# Fitting a nanobody to the loops of a cofactor biosynthesis protein

The surface this nanobody covers is made mostly of loops, with aromatic and charged side chains side by side and a little helix nearby. It belongs to a dinitrogenase iron-molybdenum cofactor biosynthesis domain-containing protein from Ignavibacteriota. Every structure and binding effect described here is computed, and none has been measured.

Target sequence: MKLLAIPNFGERISPRLDYAESLHLITVEENSVIKKETIKIIPHNLLDRINLIIGLKPNVVICDGLSDLIYNKLTENKIEVIPWIHGSVNEIIEKYLNGDIQVKATKI

Starting nanobody: QVQLQESGGGLVQAGGSLRLSCAASGSISSIDDMGWYRQAPGKQREFVAISSDGEPYYAGSVKGRFTISRDNAKNTVYLQMNSLEPEDTAVYYCNVLAGRKDYWGQGTQVTVSA

Structure prediction before any mutation:
Amino acid sequence: MKLLAIPNFGERISPRLDYAESLHLITVEENSVIKKETIKIIPHNLLDRINLIIGLKPNVVICDGLSDLIYNKLTENKIEVIPWIHGSVNEIIEKYLNGDIQVKATKI
Amino acid sequence: QVQLQESGGGLVQAGGSLRLSCAASGSISSIDDMGWYRQAPGKQREFVAISSDGEPYYAGSVKGRFTISRDNAKNTVYLQMNSLEPEDTAVYYCNVLAGRKDYWGQGTQVTVSA
């Protein structure tokens, strides 16, 4: 059983993890979605927003853009981060379940 | 290093309009996102709008009133602010995500009088 967190604007993944309006939480077991829920991210402060995500204790965060600072904060808290993913939330869930998640190649 | 220069802030009466611009320069390998954030006195910085791959995203409080646009050839992002309200009074900051690092401008003051 894994808990996925996908930061979003409506039906689409947020272009930035740090400032997404809400978070889709998806419970997955053996390639099946068991539960979905959506939580609004209310705090405006970046640290409070990230601590909210950490406190939910997701196994995996699937996101688009984020800074190295935020990436490291999540991984330091034993959360797997799959960054630079674009598309609709449902599309991304399907790709994750199929093992087809691909990191967008953005380099310094 | 990326350097950001905002312009276009000022004083305007409620119902008025302003257009902000922000030009990015320096050692830019690639730009992922360009956007606008704001900080009102005594409050924390909050998201306003972001342009990602040309797709615009807005905070609920400004949707329908503000329009973000981006000129990738000039590495410049714009924010057209219409139907301004006193609650829009803030320092507006340009943000660029490039090379997995956030870069911030110095900010430009927008003041909306009743």

Numbering runs sequentially along each chain, without an antibody scheme. Each trial makes swaps in the baseline, the best nanobody so far, and is compared with it.

## 1. S29F/D32I/D33Y/Y57H

Problem: The binder's Asp32 touches target Trp84, Asp33 touches target Arg16, and Tyr57 lies against target Phe9 and Pro15, while Ser29 has no regular partner. What does S29F/D32I/D33Y/Y57H do?

Solution: The variant is predicted to bind more tightly and becomes the baseline. Tyr33 hydrogen-bonds to target Asp64 and rests against Trp84. His57 keeps the old partners, Ile32 loses its own, and Phe29 grazes target Ile108. Tyr33's added reach is a plausible cause, though no swap is isolated.

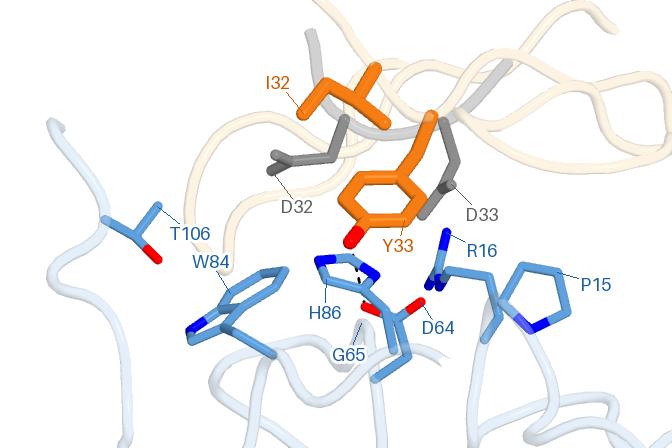
D33Y and D32I near target Arg16, Asp64 and Trp84, with old side chains gray, new ones orange and target residues blue. Throughout, dashed lines are the polar contacts of just the one model drawn; only those that persist from model to model count as bonds in the text.

## 2. R100G

Problem: Arg100, in the binder's CDR3, touches target Ser67 and Tyr71 and holds Asp68 through a salt bridge and a backbone hydrogen bond. How does R100G fare?

Solution: Predicted binding is tighter, so Gly100 stays. The backbone bond survives, and the binder's Tyr33 now meets target Gly65. Perhaps the salt bridge is worth less than the freedom glycine gives the loop.

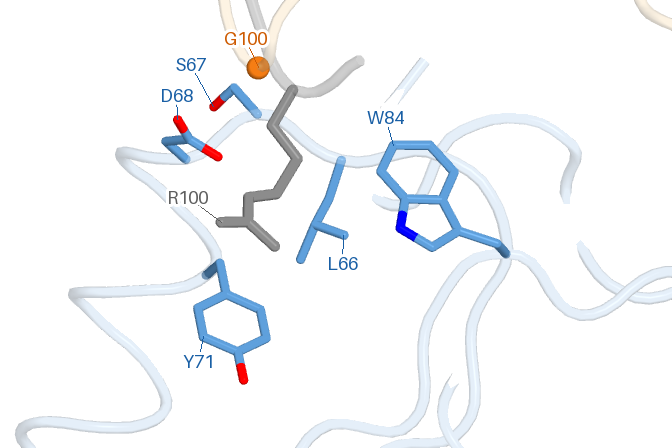
R100G beside target Ser67, Asp68 and Tyr71.

## 3. G99I

Problem: The binder's Gly99 only brushes target Asp68 and Ile108. What happens with G99I?

Solution: This design is predicted to bind far more weakly and is dropped. Ile99 reaches target Trp84, but the binder's Tyr33 loses target Gly65 and its Leu97 loses Ser67. A bulky, branched hydrophobic residue here may displace its neighbours.

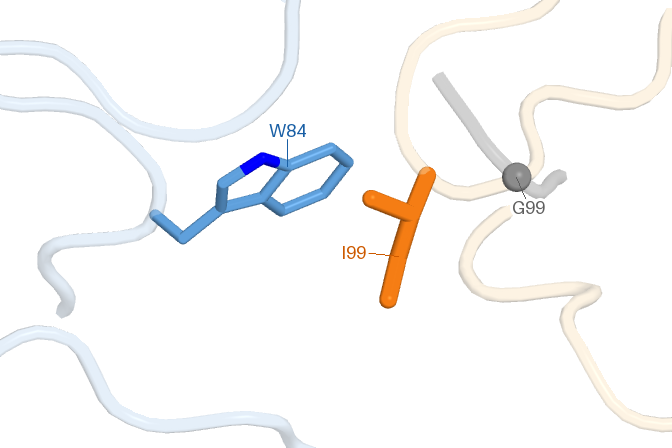
G99I near target Trp84, with the old binder laid onto the new pose.

## 4. L97E

Problem: The binder's Leu97 sits among target Arg16, Gly65, Leu66, Ser67 and Trp84. What is the effect of L97E?

Solution: Much weaker binding is predicted, with no reliable placement on the target, so leucine stays. Even with Arg16 close by, burying a carboxylate in this enclosed spot is probably costly.

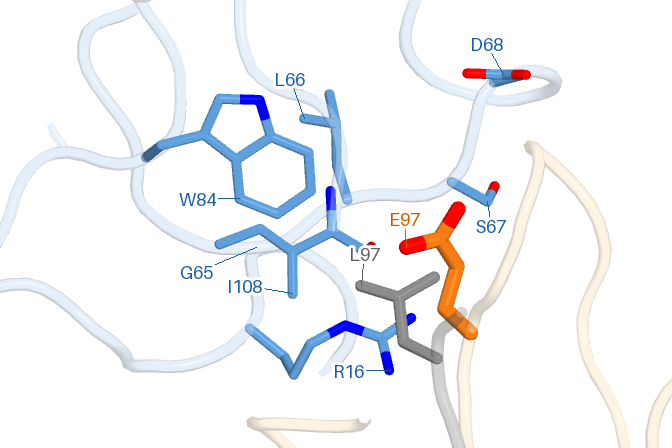
L97E laid onto the earlier pose, among target Arg16, Leu66 and Trp84.

## 5. I32D/S52A

Problem: In this baseline, the binder's Ile32 touches target Ile108 and Ser52 has no lasting contact. Where does I32D/S52A lead?

Solution: The pair is predicted to bind more tightly, and both swaps carry forward. The restored Asp32 lies against target Trp84, while Ala52 has no partner. The binder's framework Tyr37 gains a hydrogen bond to target Asp18 and contact with Tyr19, suggesting a better overall seating that either swap could cause.

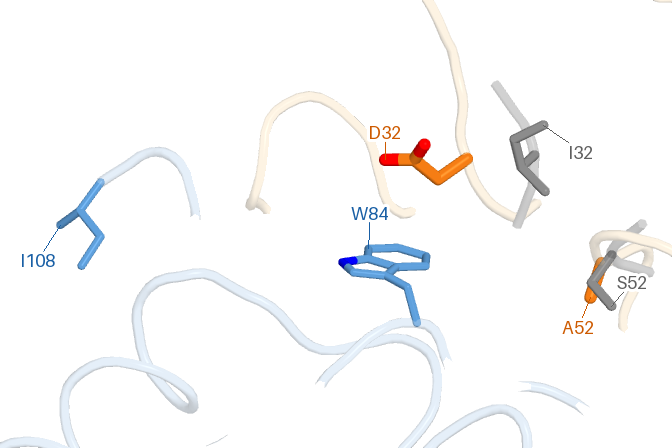
I32D and S52A, with target Trp84 and Ile108.

## 6. H57Y/L97F

Problem: The binder's His57 touches target Phe9 and Pro15 and hydrogen-bonds to Tyr19, while Leu97 sits between target Arg16 and Trp84. What comes of H57Y/L97F?

Solution: The model has it binding far more weakly, and neither swap is kept. Tyr57 hydrogen-bonds to target Arg12 and the Ile13 backbone. Phe97 keeps leucine's partners, but the binder's Tyr33 loses target Arg16, Asp64 and Gly65, possibly crowded out by the new ring.

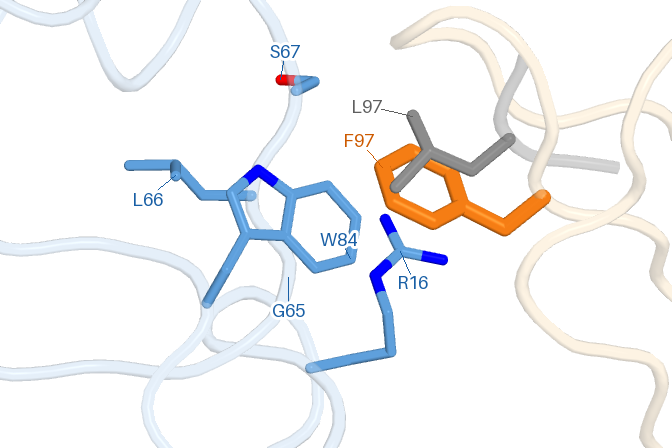
L97F among target Arg16, Gly65, Leu66, Ser67 and Trp84.

## 7. L97F/G100S

Problem: The binder's Leu97 lies along target residues 65 to 67, and Gly100 bonds to the Asp68 backbone. What does L97F/G100S change?

Solution: The variant is predicted to bind much more weakly and is discarded. No dependable complex emerges. Phe97 may be too large, or serine may alter the loop's turn.

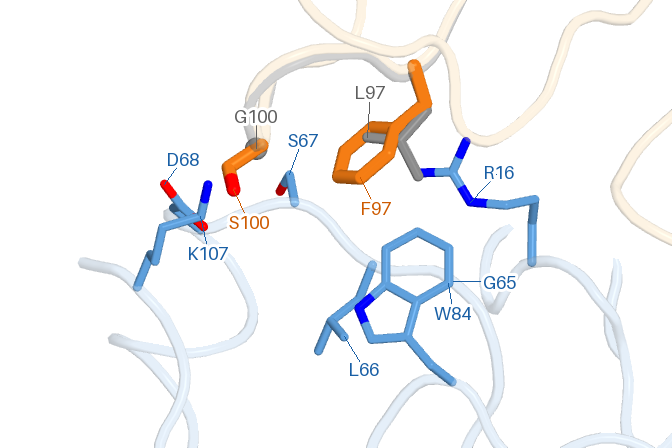
L97F and G100S laid onto the earlier pose, near target Arg16, Asp68 and Trp84.

## 8. D102Y

Problem: The binder's Asp102 forms a salt bridge with target Arg16. How does D102Y compare?

Solution: It is predicted to bind far more weakly, with no convincing pose, so Asp102 remains. Tyrosine adds bulk and removes the negative charge, which probably leaves Arg16 poorly compensated within the interface.

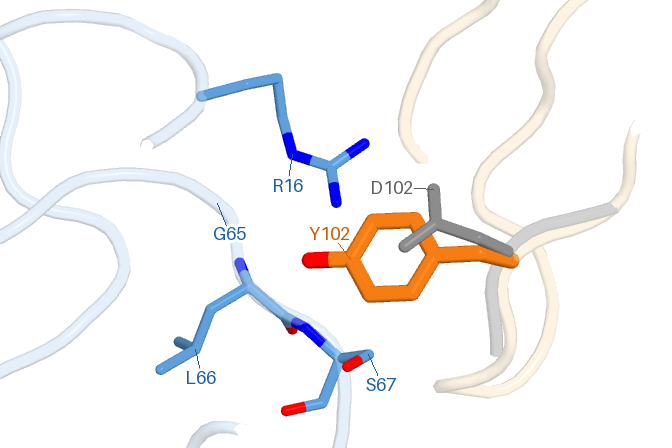
D102Y laid onto the earlier pose, beside target Arg16.

## 9. I50L/H57F/G99A/D102R

Problem: The binder's Ile50 touches target Pro15 and Arg16, and His57 meets Phe9, Pro15 and Tyr19. Gly99 skims target Asp68, and Asp102 pairs with Arg16. What follows from I50L/H57F/G99A/D102R?

Solution: Far weaker binding is predicted, and the baseline stands. The nanobody cannot be placed with confidence. Putting a positive Arg102 opposite target Arg16 is the natural suspect, but the four swaps cannot be separated.

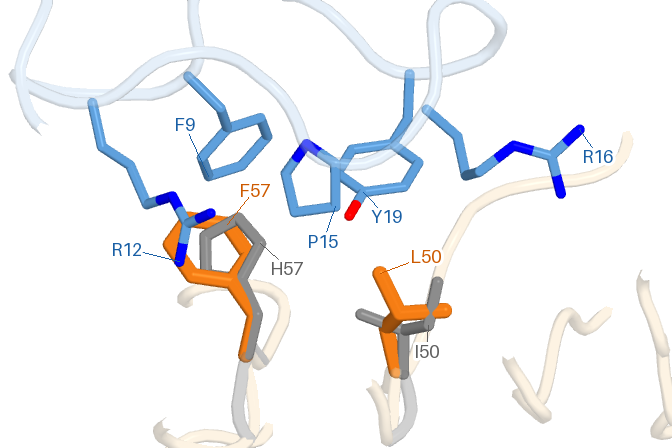
H57F and I50L laid onto the earlier pose, near target Phe9, Pro15, Arg16 and Tyr19.

## 10. L97F/G99M

Problem: The binder's Leu97 is surrounded by target residues, whereas Gly99 hardly reaches target Asp68. What is the result of L97F/G99M?

Solution: This combination is predicted to bind much more weakly and is set aside. Its position on the target is uncertain. Two larger hydrophobic side chains may overfill the space around CDR3.

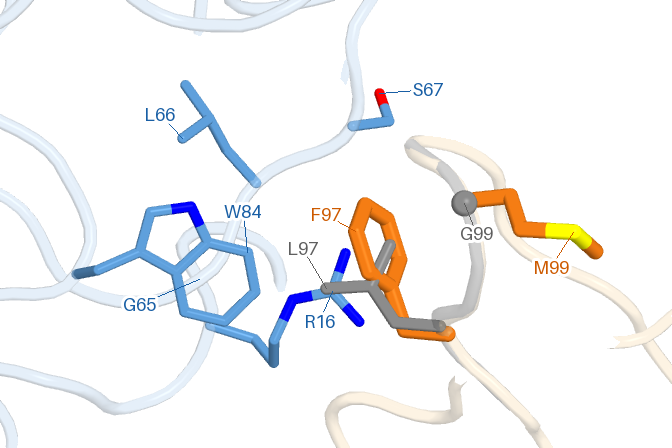
L97F and G99M laid onto the earlier pose, near target Arg16, Leu66 and Trp84.

## 11. P56G/G99D

Problem: The binder's Pro56 has no regular target partner, and Gly99 just skims target Asp68. How does P56G/G99D turn out?

Solution: Tighter binding is predicted, making this the new baseline. Neither new residue adds a contact. The binder's Phe47 regains target Phe9, while His57 loses Phe9 and its bond to Tyr19. These shifts do not clearly explain the gain, and a change in loop shape may contribute.

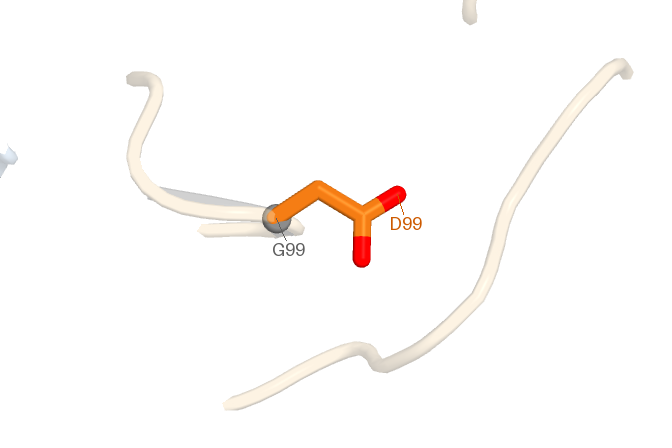
G99D, with no target residue near enough to draw.

## 12. I31W/D32E/D53Q/A59V

Problem: The binder's Asp32 touches target Trp84, Asp53 touches His86 and Ala59 grazes Phe9, while Ile31 has no steady partner. What does I31W/D32E/D53Q/A59V bring?

Solution: The design is predicted to bind far more weakly and goes no further. Gln53 hydrogen-bonds to target His86, but Glu32 leaves Trp84, and Trp31 and Val59 add nothing. The binder's Tyr37 loses target Asp18 and its Tyr33 loses Arg16, which may outweigh the new bond.

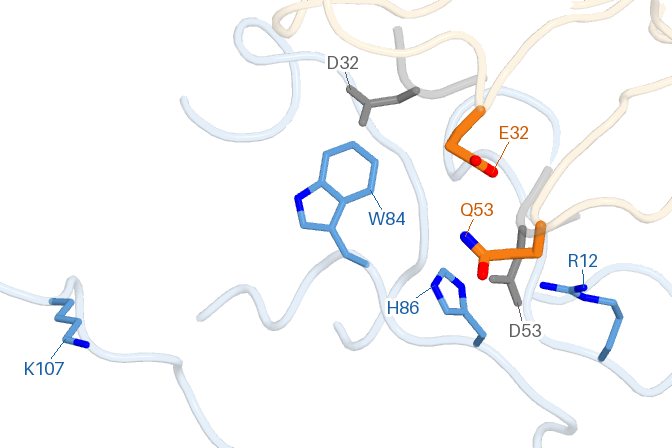
D53Q and D32E near target Arg12, Trp84 and His86.

## 13. H57Y

Problem: The binder's His57 now rests against target Arg12 and Pro15. What does H57Y do alone?

Solution: The swap is predicted to make the nanobody bind more weakly, so histidine stays. Tyr57 adds target Phe9 and a hydrogen bond to Arg12, and the binder's Asp53 trades target His86 for a salt bridge with Arg12. However, the binder's Tyr37 loses target Asp18. The larger ring seems to gain locally at a cost elsewhere.

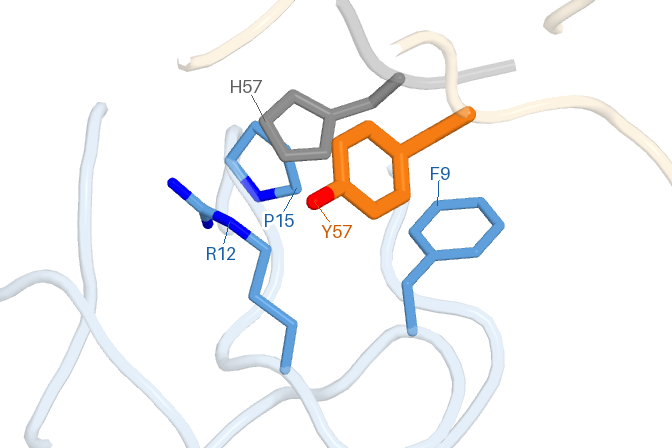
H57Y beside target Phe9, Arg12 and Pro15.

## 14. Y58V

Problem: The binder's Tyr58 makes only glancing contact with target Phe9. How does Y58V play out?

Solution: Predicted binding is much weaker, and Tyr58 is retained. Val58 still grazes Phe9, but the pose shifts: the binder's Asp53 leaves target His86, and its His57 leaves Pro15 while hydrogen-bonding to Arg12. Tyr58 may support the shape of CDR2.

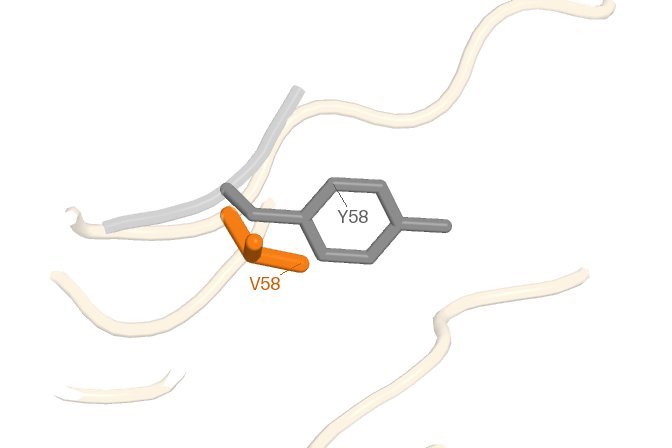
Y58V, with no target residue close enough to show.

## 15. D53T

Problem: The binder's Asp53 lies against target His86. What difference does D53T make?

Solution: The variant is predicted to bind more weakly and is not adopted. Thr53 scarcely reaches His86. Aspartate's shape and charge probably suit this spot better, with target Arg12 also nearby.

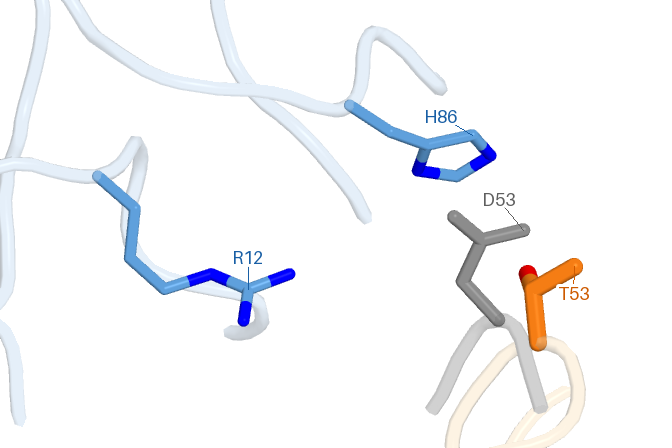
D53T near target Arg12 and His86.

## 16. D53Y/L97V

Problem: The binder's Asp53 meets target His86, and Leu97 spans the gap between target Arg16 and Trp84. What happens with D53Y/L97V?

Solution: The prediction is far weaker binding and no trustworthy pose, leaving the baseline unchanged. Valine may underfill leucine's space, tyrosine may crowd His86, or both.

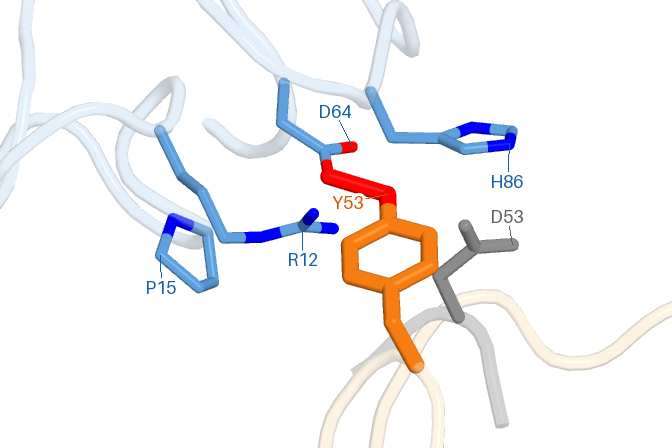
D53Y near target Arg12, Pro15, Asp64 and His86.

## 17. L97F/G100R

Problem: The binder's Leu97 nestles beside target Leu66, and Gly100 holds the Asp68 backbone. How does L97F/G100R fare?

Solution: It is predicted to bind much more weakly and is dropped, again without a reliable complex. Arg100 is compatible with a bound pose in earlier designs, so suspicion falls on Phe97, although L97F is never tried alone.

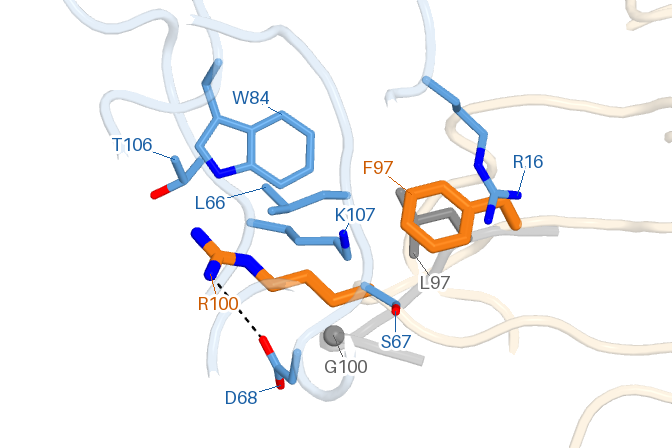
L97F and G100R laid onto the earlier pose, near target Arg16, Asp68 and Trp84.

## What this target wants

The best design comes from trial 11 and differs from the start by S29F/D33Y/S52A/P56G/Y57H/G99D/R100G. It is predicted to bind far more tightly than the starting nanobody, with a confidently modelled interface.

Final nanobody: QVQLQESGGGLVQAGGSLRLSCAASGSIFSIDYMGWYRQAPGKQREFVAISADGEGHYAGSVKGRFTISRDNAKNTVYLQMNSLEPEDTAVYYCNVLADGKDYWGQGTQVTVSA

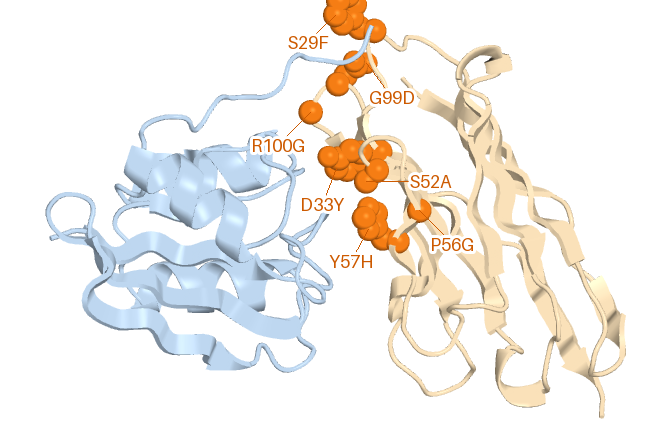
The final complex, with the target pale blue, the binder pale orange and side chains that differ from the start as orange spheres.

The predictions favor a binder that surrounds target Arg16, with Asp102 supplying the opposite charge and Tyr33, Ile50 and Leu97 providing packing. Position 97 appears to need a medium-sized hydrophobic side chain. Tyr33 also links target Asp64 and Trp84, and at position 100 glycine is preferred to arginine, keeping just the backbone bond to target Asp68.

Around that core, the models favor short acidic side chains at binder positions 32 and 53, facing target Trp84 and His86, and histidine over tyrosine at 57. The framework contributes too, with Tyr37 against target Asp18 and Tyr19, and Phe47 against Phe9 and Tyr19.

The predictions argue against charge at binder position 97, and probably against a ring there. They also disfavor losing the acid at 102, placing a bulky hydrophobic residue at 99, and trimming Tyr58, despite its slight contact with the target.